Client: My target is an Arm DNA-binding domain-containing protein from Pseudoalteromonas: MASIKVKLTESILKNIPLEITKINDTEISGFYLNVGKPNKEGKRSQVYYLYYRLGGRGSRERRLALGSSSVITVSEARQLAKQYIGDVSRGIDVFYKRKKLR

The starting nanobody, numbered sequentially and not by an antibody scheme, is: EVQLQASGGGLVQPGGSLRLSCAASGIDIIFYSMSWYRQAPGKQREVVATIKPDGSINYQDSVEGRFTISRDMAKNTVYLQMNSLKPEDTAVYFCNAQLANNPRTQYWGQGTQVTVSS

A model of the two together, with the target as the first chain:
């Protein structure tokens, strides 16, 4: 199981080596792609996430799913990540905000 | 099939310059730590320069400031620009691709000879 750090782009999604399960974006801290194991048909799930902490020492950690690469583009996922980071920097726990809107 | 094709070696006078190229096929170099190694006769192979997937670079102390590693993603190629060459830079140069944190997944190119002499 391996993770790497590289700028997430549409072009890198098609040939991700099997050993890589997480790709951390170089532009936005905490923004990453999670890549699942191949299913019976050889396909791998690809889901964008945002990881962040609320507060200081002993802070709560959040892993917020932003969407599958089959549904949203990397640009759309990056824009969502920027929006949520802005909310977090203003002290808003976007996990609860998003949960209530569901 | 993965191939790393190194080229650009040659004979050059002290103070001269060469540019080595390593064209990759069968892998996308963005996922790999790409390195140049060199081996002089009778010596162990040693790492000269590395560029990681995130773009961070490390050089051997003896070449820092004189050598520059770079990548061209469109050409899937890694370069080593070697300036201010010295006789002690004489060696066979090899390119290497290693998947981060997994030494079992690595590939070697064939060497290209660099000779620095008067």
């Amino acid at each position: 199981m391996a993770s790497i750090k590289v700028k997430l782009t549409e072009s890198i999604l098609k040939n991700i080596p099997l050993e890589i399960t997480k790709i951390n974006d170089t532009e936005i801290s905490g923004f990453y792609l999670n890549v699942g194991k191949p299913n019976k048909e050889g396909k791998r799930s690809q889901v964008y996430y945002l990881y962040y902490r609320l507060g200081g020492r002993g802070s709560r950690e959040r892993r917020l799913a932003l969407g599958s690469s089959s549904v949203i583009t990397v640009s759309e996922a990056r824009q969502l990540a920027k929006q949520y980071i802005g909310d977090v920097s203003r002290g808003i726990d976007v996990f609860y905000k998003r949960k209530k809107l569901r | 099939e993965v191939q790393l094709q190194a080229s650009g070696g040659g004979l050059v006078q002290p103070g001269g310059s060469l540019r080595l190229s390593c064209a990759a096929s069968g892998i996308d170099i963005i996922f790999y730590s790409m390195s140049w190694y060199r081996q002089a006769p009778g010596k162990q192979r040693e790492v000269v320069a590395t560029i990681k997937p995130d773009g961070s670079i490390n050089y051997q102390d003896s070449v820092e400031g004189r050598f520059t590693i770079s990548r061209d993603m469109a050409k899937n190629t890694v370069y080593l620009q070697m300036n201010s060459l010295k006789p002690e830079d004489t060696a066979v140069y090899f390119c290497n691709a290693q998947l981060a944190n997994n030494p079992r997944t690595q590939y070697w190119g064939q060497g290209t000879q660099v000779t620095v002499s008067s």

Where do they meet?

Consultant: Near the target's N-terminus, where a strand carrying Ile4, Lys5 and Val6 adjoins helical Ile12 and the loop from Asn15 to Ile20. In the binder's CDR1, Ile30 rests on Val6 and Ile12, while Phe31 contacts Ile4, Ile12, Asn15, Ile16, Pro17 and Ile20. CDR2's Asp54 pairs backbone to backbone with Lys5. In CDR3, Leu99 lies against Pro17, Glu19 and Ile20, and Thr105 hydrogen-bonds to Glu19. All structures and binding changes here are computed from modelled interfaces, not measured.

Client: Does N102D, in CDR3, compromise recognition of the target?

Consultant: No, predicted recognition is essentially unaffected. Asn102 only grazes the target's Glu19, and Asp102 has no lasting contact. The binder's Thr105 also loses its hydrogen bond to Glu19, at no evident net cost. The starting design remains the incumbent.

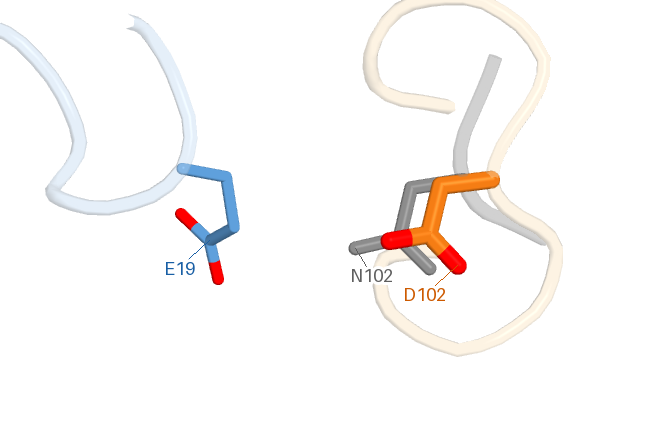
N102D beside the target's Glu19, with the old side chain gray, the new one orange and target residues blue, as in all close-ups. In every panel, a dashed line is a polar contact in that particular model; the text counts only contacts that most of the models share.

Client: How would you describe the impact of D28N, in CDR1, on binding?

Consultant: Negative, the model suggests. Asp28 has no stable contact, while neutral Asn28 brushes the target's Ser11, Ile12 and Lys14. The binder's Phe31 trades Asn15 for Ile23. Losing a negative charge near Lys14 may hurt, though that is an inference. Asp28 stays.

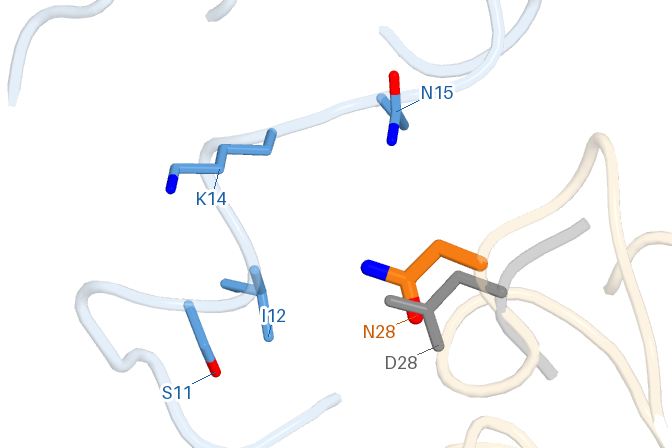
D28N with the target's Ser11, Ile12, Lys14 and Asn15.

Client: In the model, do I30L and D54T together tighten or loosen the complex?

Consultant: They loosen the modelled complex greatly, leaving no reliable pose. The incumbent's Ile30 sits on the target's Val6 and Ile12, and its Asp54 pairs with Lys5. Both changes alter side-chain branching at contact points, but I cannot say which matters more. Neither is kept.

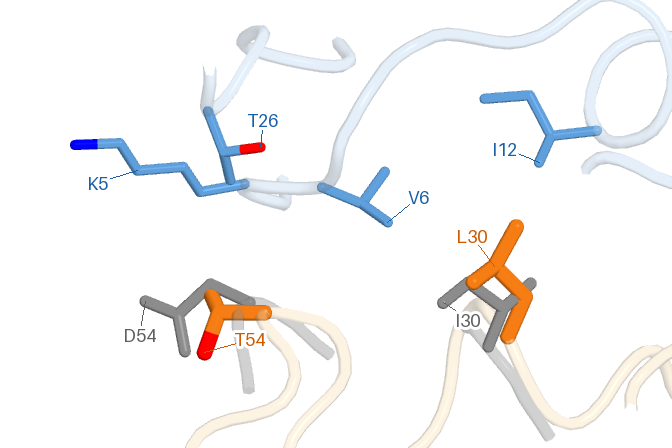
I30L and D54T with the target's Lys5, Val6, Ile12 and Thr26.

Client: What is the net effect of giving the incumbent P53T and N101S?

Consultant: A net gain in predicted binding. In CDR2, Pro53 merely skims the target's Lys5 and Val6, whereas Thr53 hydrogen-bonds to the Lys5 backbone. Unlike proline, threonine can donate such bonds, which suits an exposed strand. In CDR3, Ser101 gives up Asn101's faint touch on Ser3, and Thr105 loses its bond to Glu19. The new bond is a plausible cause, but the changes come together. This candidate becomes the incumbent.

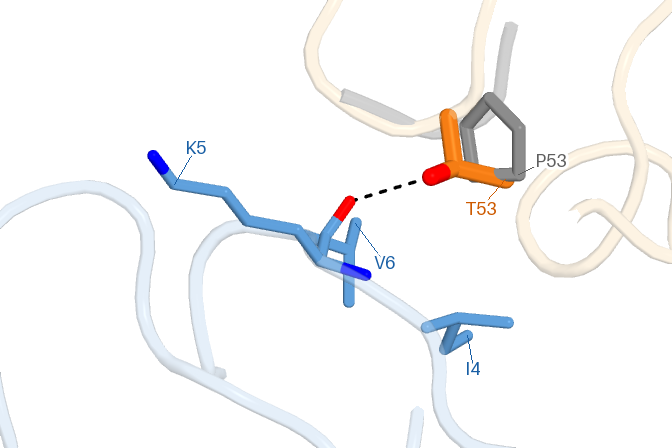
P53T with the target's Ile4, Lys5 and Val6.

Client: How would L99F with S101F change engagement with the target?

Consultant: The pair sharply weakens predicted engagement, and the model cannot place the binder with confidence. The incumbent's Leu99 lies against the target's Glu19 and Ile20, while Ser101 makes no steady contact. Two aromatic rings may crowd this part of CDR3. Both are dropped.

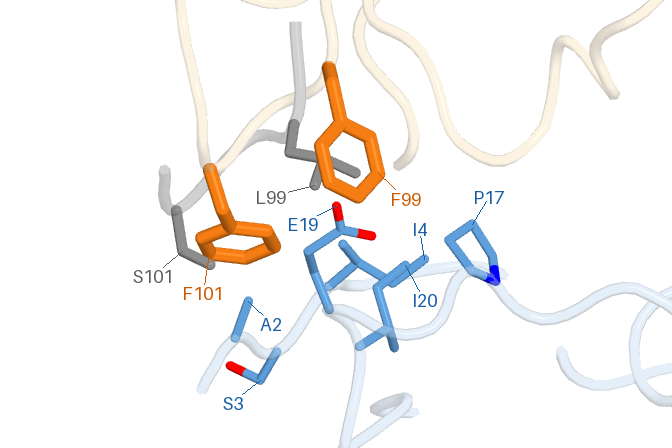
L99F and S101F with the target's Ala2, Ser3, Ile4, Pro17, Glu19 and Ile20.

Client: Does L99I compromise recognition?

Consultant: No, predicted recognition improves. Ile99 keeps leucine's contacts with the target's Glu19 and Ile20 and reaches Pro17, which the incumbent's Leu99 does not. The binder's Tyr32 now settles against Pro17 too. The two side chains are equally large and similarly hydrophobic, so branching nearer the backbone probably fits this loop better. This is the new incumbent.

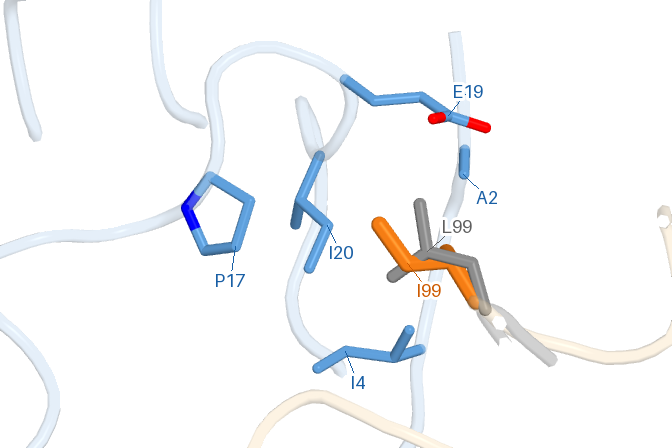
L99I with the target's Ala2, Ile4, Pro17, Glu19 and Ile20.

Client: How would you describe the impact of F31I with A100K?

Consultant: Strongly negative, most likely, with no dependable pose predicted. The incumbent's Phe31 spans the target's Ile12, Asn15, Ile16, Pro17 and Ile20, while Ala100 hardly meets Ser3. Isoleucine may underfill the ring's place, and a long, charged lysine may add its own penalty. The incumbent stands.

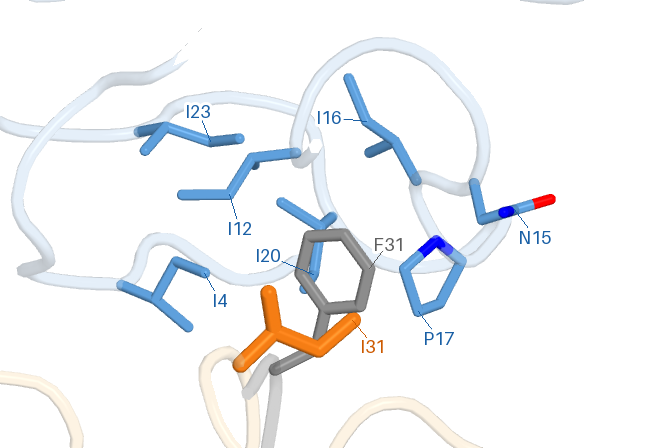
F31I with the target's Ile4, Ile12, Asn15, Ile16, Pro17, Ile20 and Ile23.

Client: Do F31V and Y32Q tighten or loosen the modelled complex?

Consultant: They loosen it severely, and no convincing pose emerges. CDR1 gives up both Phe31, which covers the target's hydrophobic patch, and Tyr32, which leans on Pro17. Aromatic faces stack well against proline, and small valine and polar glutamine are probably poor substitutes. Both rings stay.

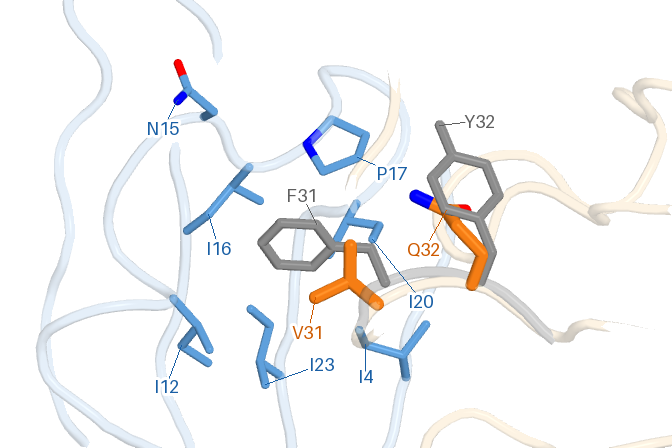
F31V and Y32Q laid onto the earlier design's pose, with target residues including Ile12, Ile16, Pro17 and Ile20.

Client: What is the net effect of T53G with T105K?

Consultant: A large net loss in predicted binding. Gly53 lacks threonine's hydrogen bond to the target's Lys5 backbone and only brushes Lys5 and Val6, while the binder's Ile30 slips off Ile12. Thr105, which in this incumbent again hydrogen-bonds to Glu19, becomes a lysine that lies against it and forms a salt bridge. That attractive-looking charge pair does not rescue the candidate, which is set aside.

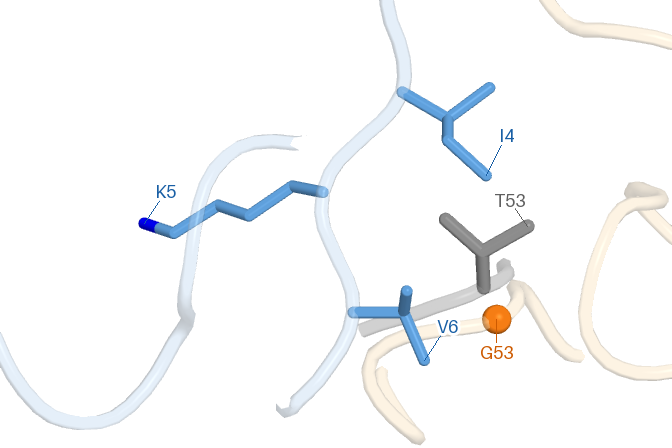
T53G with the target's Ile4, Lys5 and Val6.

Client: How would T53E with D54Y change engagement?

Consultant: They weaken it greatly in the prediction. Glu53 loses the bond to the target's Lys5 and lies against Ile4 and Val6, hydrophobic company for a charge. Tyr54 scarcely touches Lys5, and the backbone pairing is gone. The binder's Thr105 gains packing on Glu19, but CDR2 has lost its hydrogen bonds to the strand, which probably dominates. The incumbent holds.

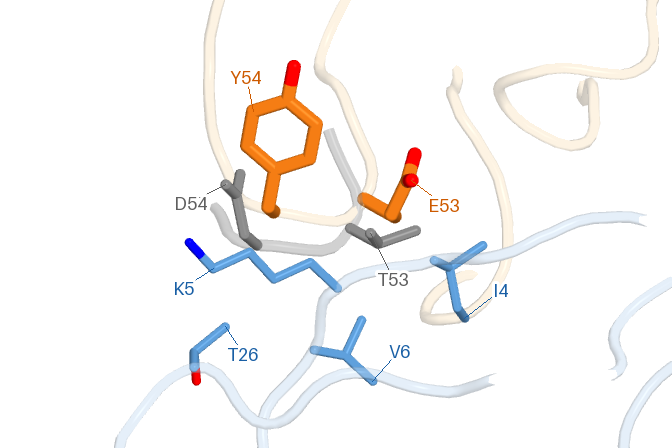
T53E and D54Y with the target's Ile4, Lys5, Val6 and Thr26.

Client: Do F31L and T105N compromise recognition?

Consultant: Yes, predicted recognition is compromised. Leu31 keeps the target's Ile12 and Pro17 and picks up Ile4, but loses Asn15, Ile16 and Ile20. Asn105 rests on Glu19 without threonine's hydrogen bond. Either loss could contribute, and neither change is kept.

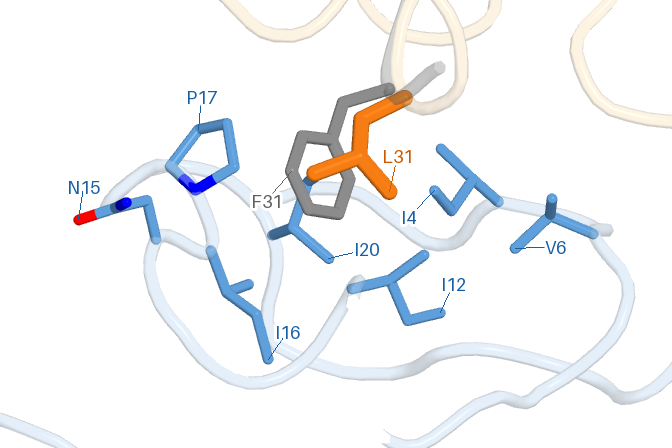
F31L with the target's Ile4, Val6, Ile12, Asn15, Ile16, Pro17 and Ile20.

Client: How would you describe the impact of T53Q?

Consultant: Negative, according to the model. Gln53 lies against the target's Ile4 and makes no bond to the Lys5 backbone, and added packing between the binder's Thr105 and Glu19 does not compensate. This lone change suggests that polarity is not enough: threonine's short reach seems to put its hydroxyl in the right place. Thr53 stays.

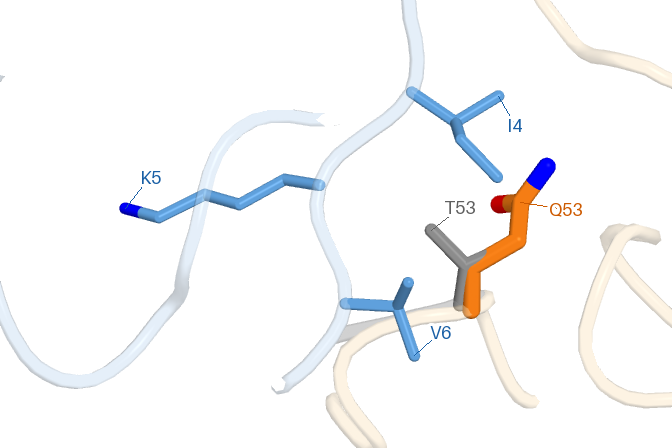
T53Q with the target's Ile4, Lys5 and Val6.

Client: Do F31I and Y32F tighten or loosen the modelled complex?

Consultant: They loosen it drastically, with no trustworthy pose. Phe32 preserves the ring that meets the target's Pro17, shedding only a hydroxyl, while Ile31 removes the ring spanning Ile12 to Ile20. F31I now features in two such collapses, which makes it suspect without isolating it. The incumbent is unchanged.

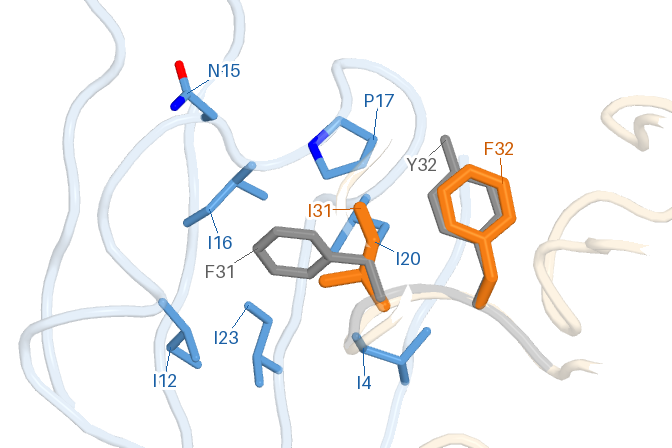
F31I and Y32F laid onto the earlier design's pose, with target residues including Ile12, Ile16, Pro17 and Ile20.

Client: What is the net effect of Y32F with T53M?

Consultant: A heavy net loss in predicted binding, again without a settled pose. Methionine has no hydroxyl to reproduce Thr53's bond to the target's Lys5. Yet Y32F, beside Pro17, also recurs here, so I cannot assume tyrosine's hydroxyl is dispensable. Neither change carries forward.

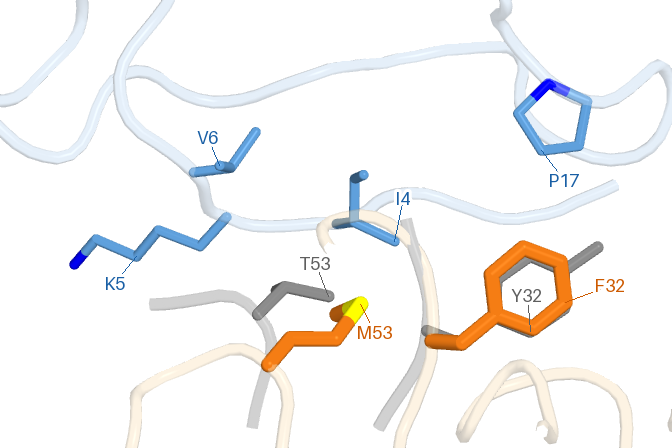
T53M and Y32F with the target's Ile4, Lys5, Val6 and Pro17.

Client: How would S33D with Q98E change engagement?

Consultant: They strengthen predicted engagement. Neither position 33 in CDR1 nor 98 in CDR3 steadily touches the target, before or after, but the binder's Ser101 and Thr105 gain packing against Glu19. Direct contacts do not explain this. The added negative charges might shift the loops or complement a target rich in lysine and arginine. Both enter the new incumbent.

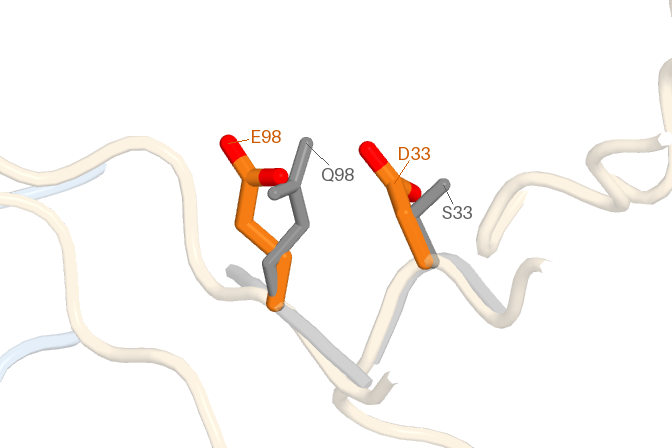
S33D and Q98E, with no target residue close enough to be drawn.

Client: Do D54A and T105N compromise recognition?

Consultant: Yes, predicted recognition suffers badly. Ala54 retains both the backbone pairing and the packing with the target's Lys5, though it removes a negative charge near that lysine. Asn105 stays against Glu19 but loses the hydrogen bond, and the binder's Ser101 loses contact there. The contacts alone hardly account for so large a drop. Asp54 and Thr105 remain.

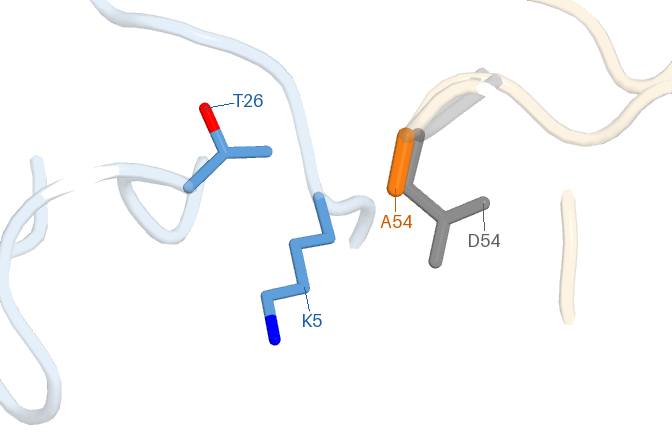
D54A with the target's Lys5 and Thr26.

Client: How would you describe the impact of F31V alone?

Consultant: Negative, the prediction says. Like leucine earlier, Val31 touches the target's Ile4, Ile12 and Pro17 but misses Asn15, Ile16 and Ile20. With no accompanying change, the loss belongs to this position, where a small aliphatic side chain apparently cannot cover what the ring does. Phe31 stays.

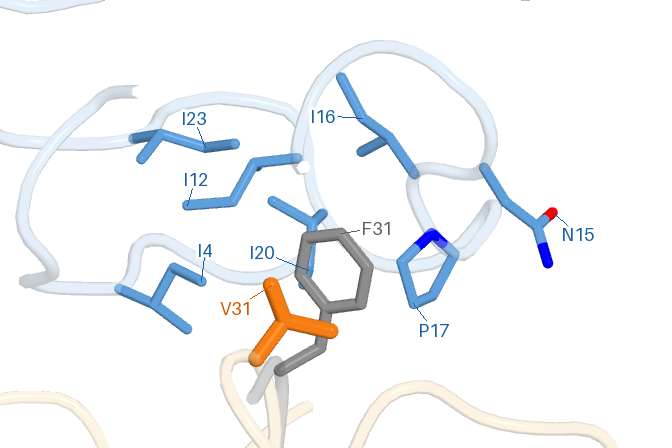
F31V with the target's Ile4, Ile12, Asn15, Ile16, Pro17, Ile20 and Ile23.

Client: Which design is best overall?

Consultant: The one carrying S33D, P53T, Q98E, L99I and N101S. It has a confidently modelled interface and is predicted to bind far better than the start: EVQLQASGGGLVQPGGSLRLSCAASGIDIIFYDMSWYRQAPGKQREVVATIKTDGSINYQDSVEGRFTISRDMAKNTVYLQMNSLKPEDTAVYFCNAEIASNPRTQYWGQGTQVTVSS

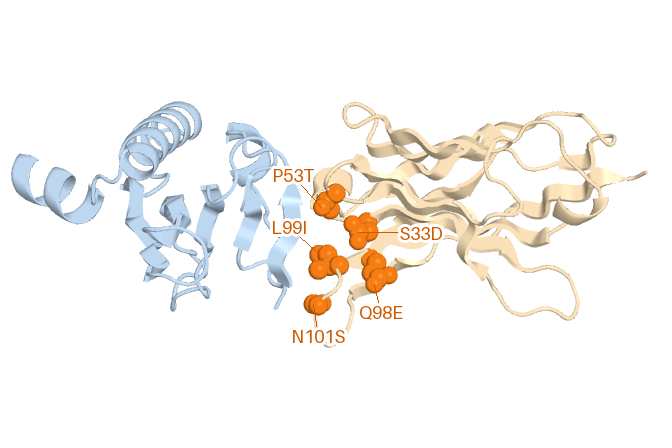
The whole final complex, with the target pale blue, the binder pale orange and side chains that differ from the start as orange spheres.

Client: So what does this target want from a binder?

Consultant: The predictions favor hydrophobic cover for the patch from the target's Val6 and Ile12 to Ile20: the binder's Ile30, a broad aromatic ring at 31, and Tyr32 and branched Ile99 against Pro17. Along the strand, they favor short, hydroxyl-bearing Thr53 and Asp54, both bonding to the Lys5 backbone. At the target's Glu19, they favor small, polar Ser101 and Thr105. Acidic residues at binder positions 28, 33 and 98 also appear helpful without steady contact, though 33 and 98 are only assessed together.

The clearest things to avoid are shrinking Phe31, lengthening Thr53 and neutralizing Asp28. With less certainty, since the changes come in pairs, the predictions also disfavor replacing Ile30, Tyr32, Asp54 or Thr105, and crowding positions 99 to 101 with bulky side chains.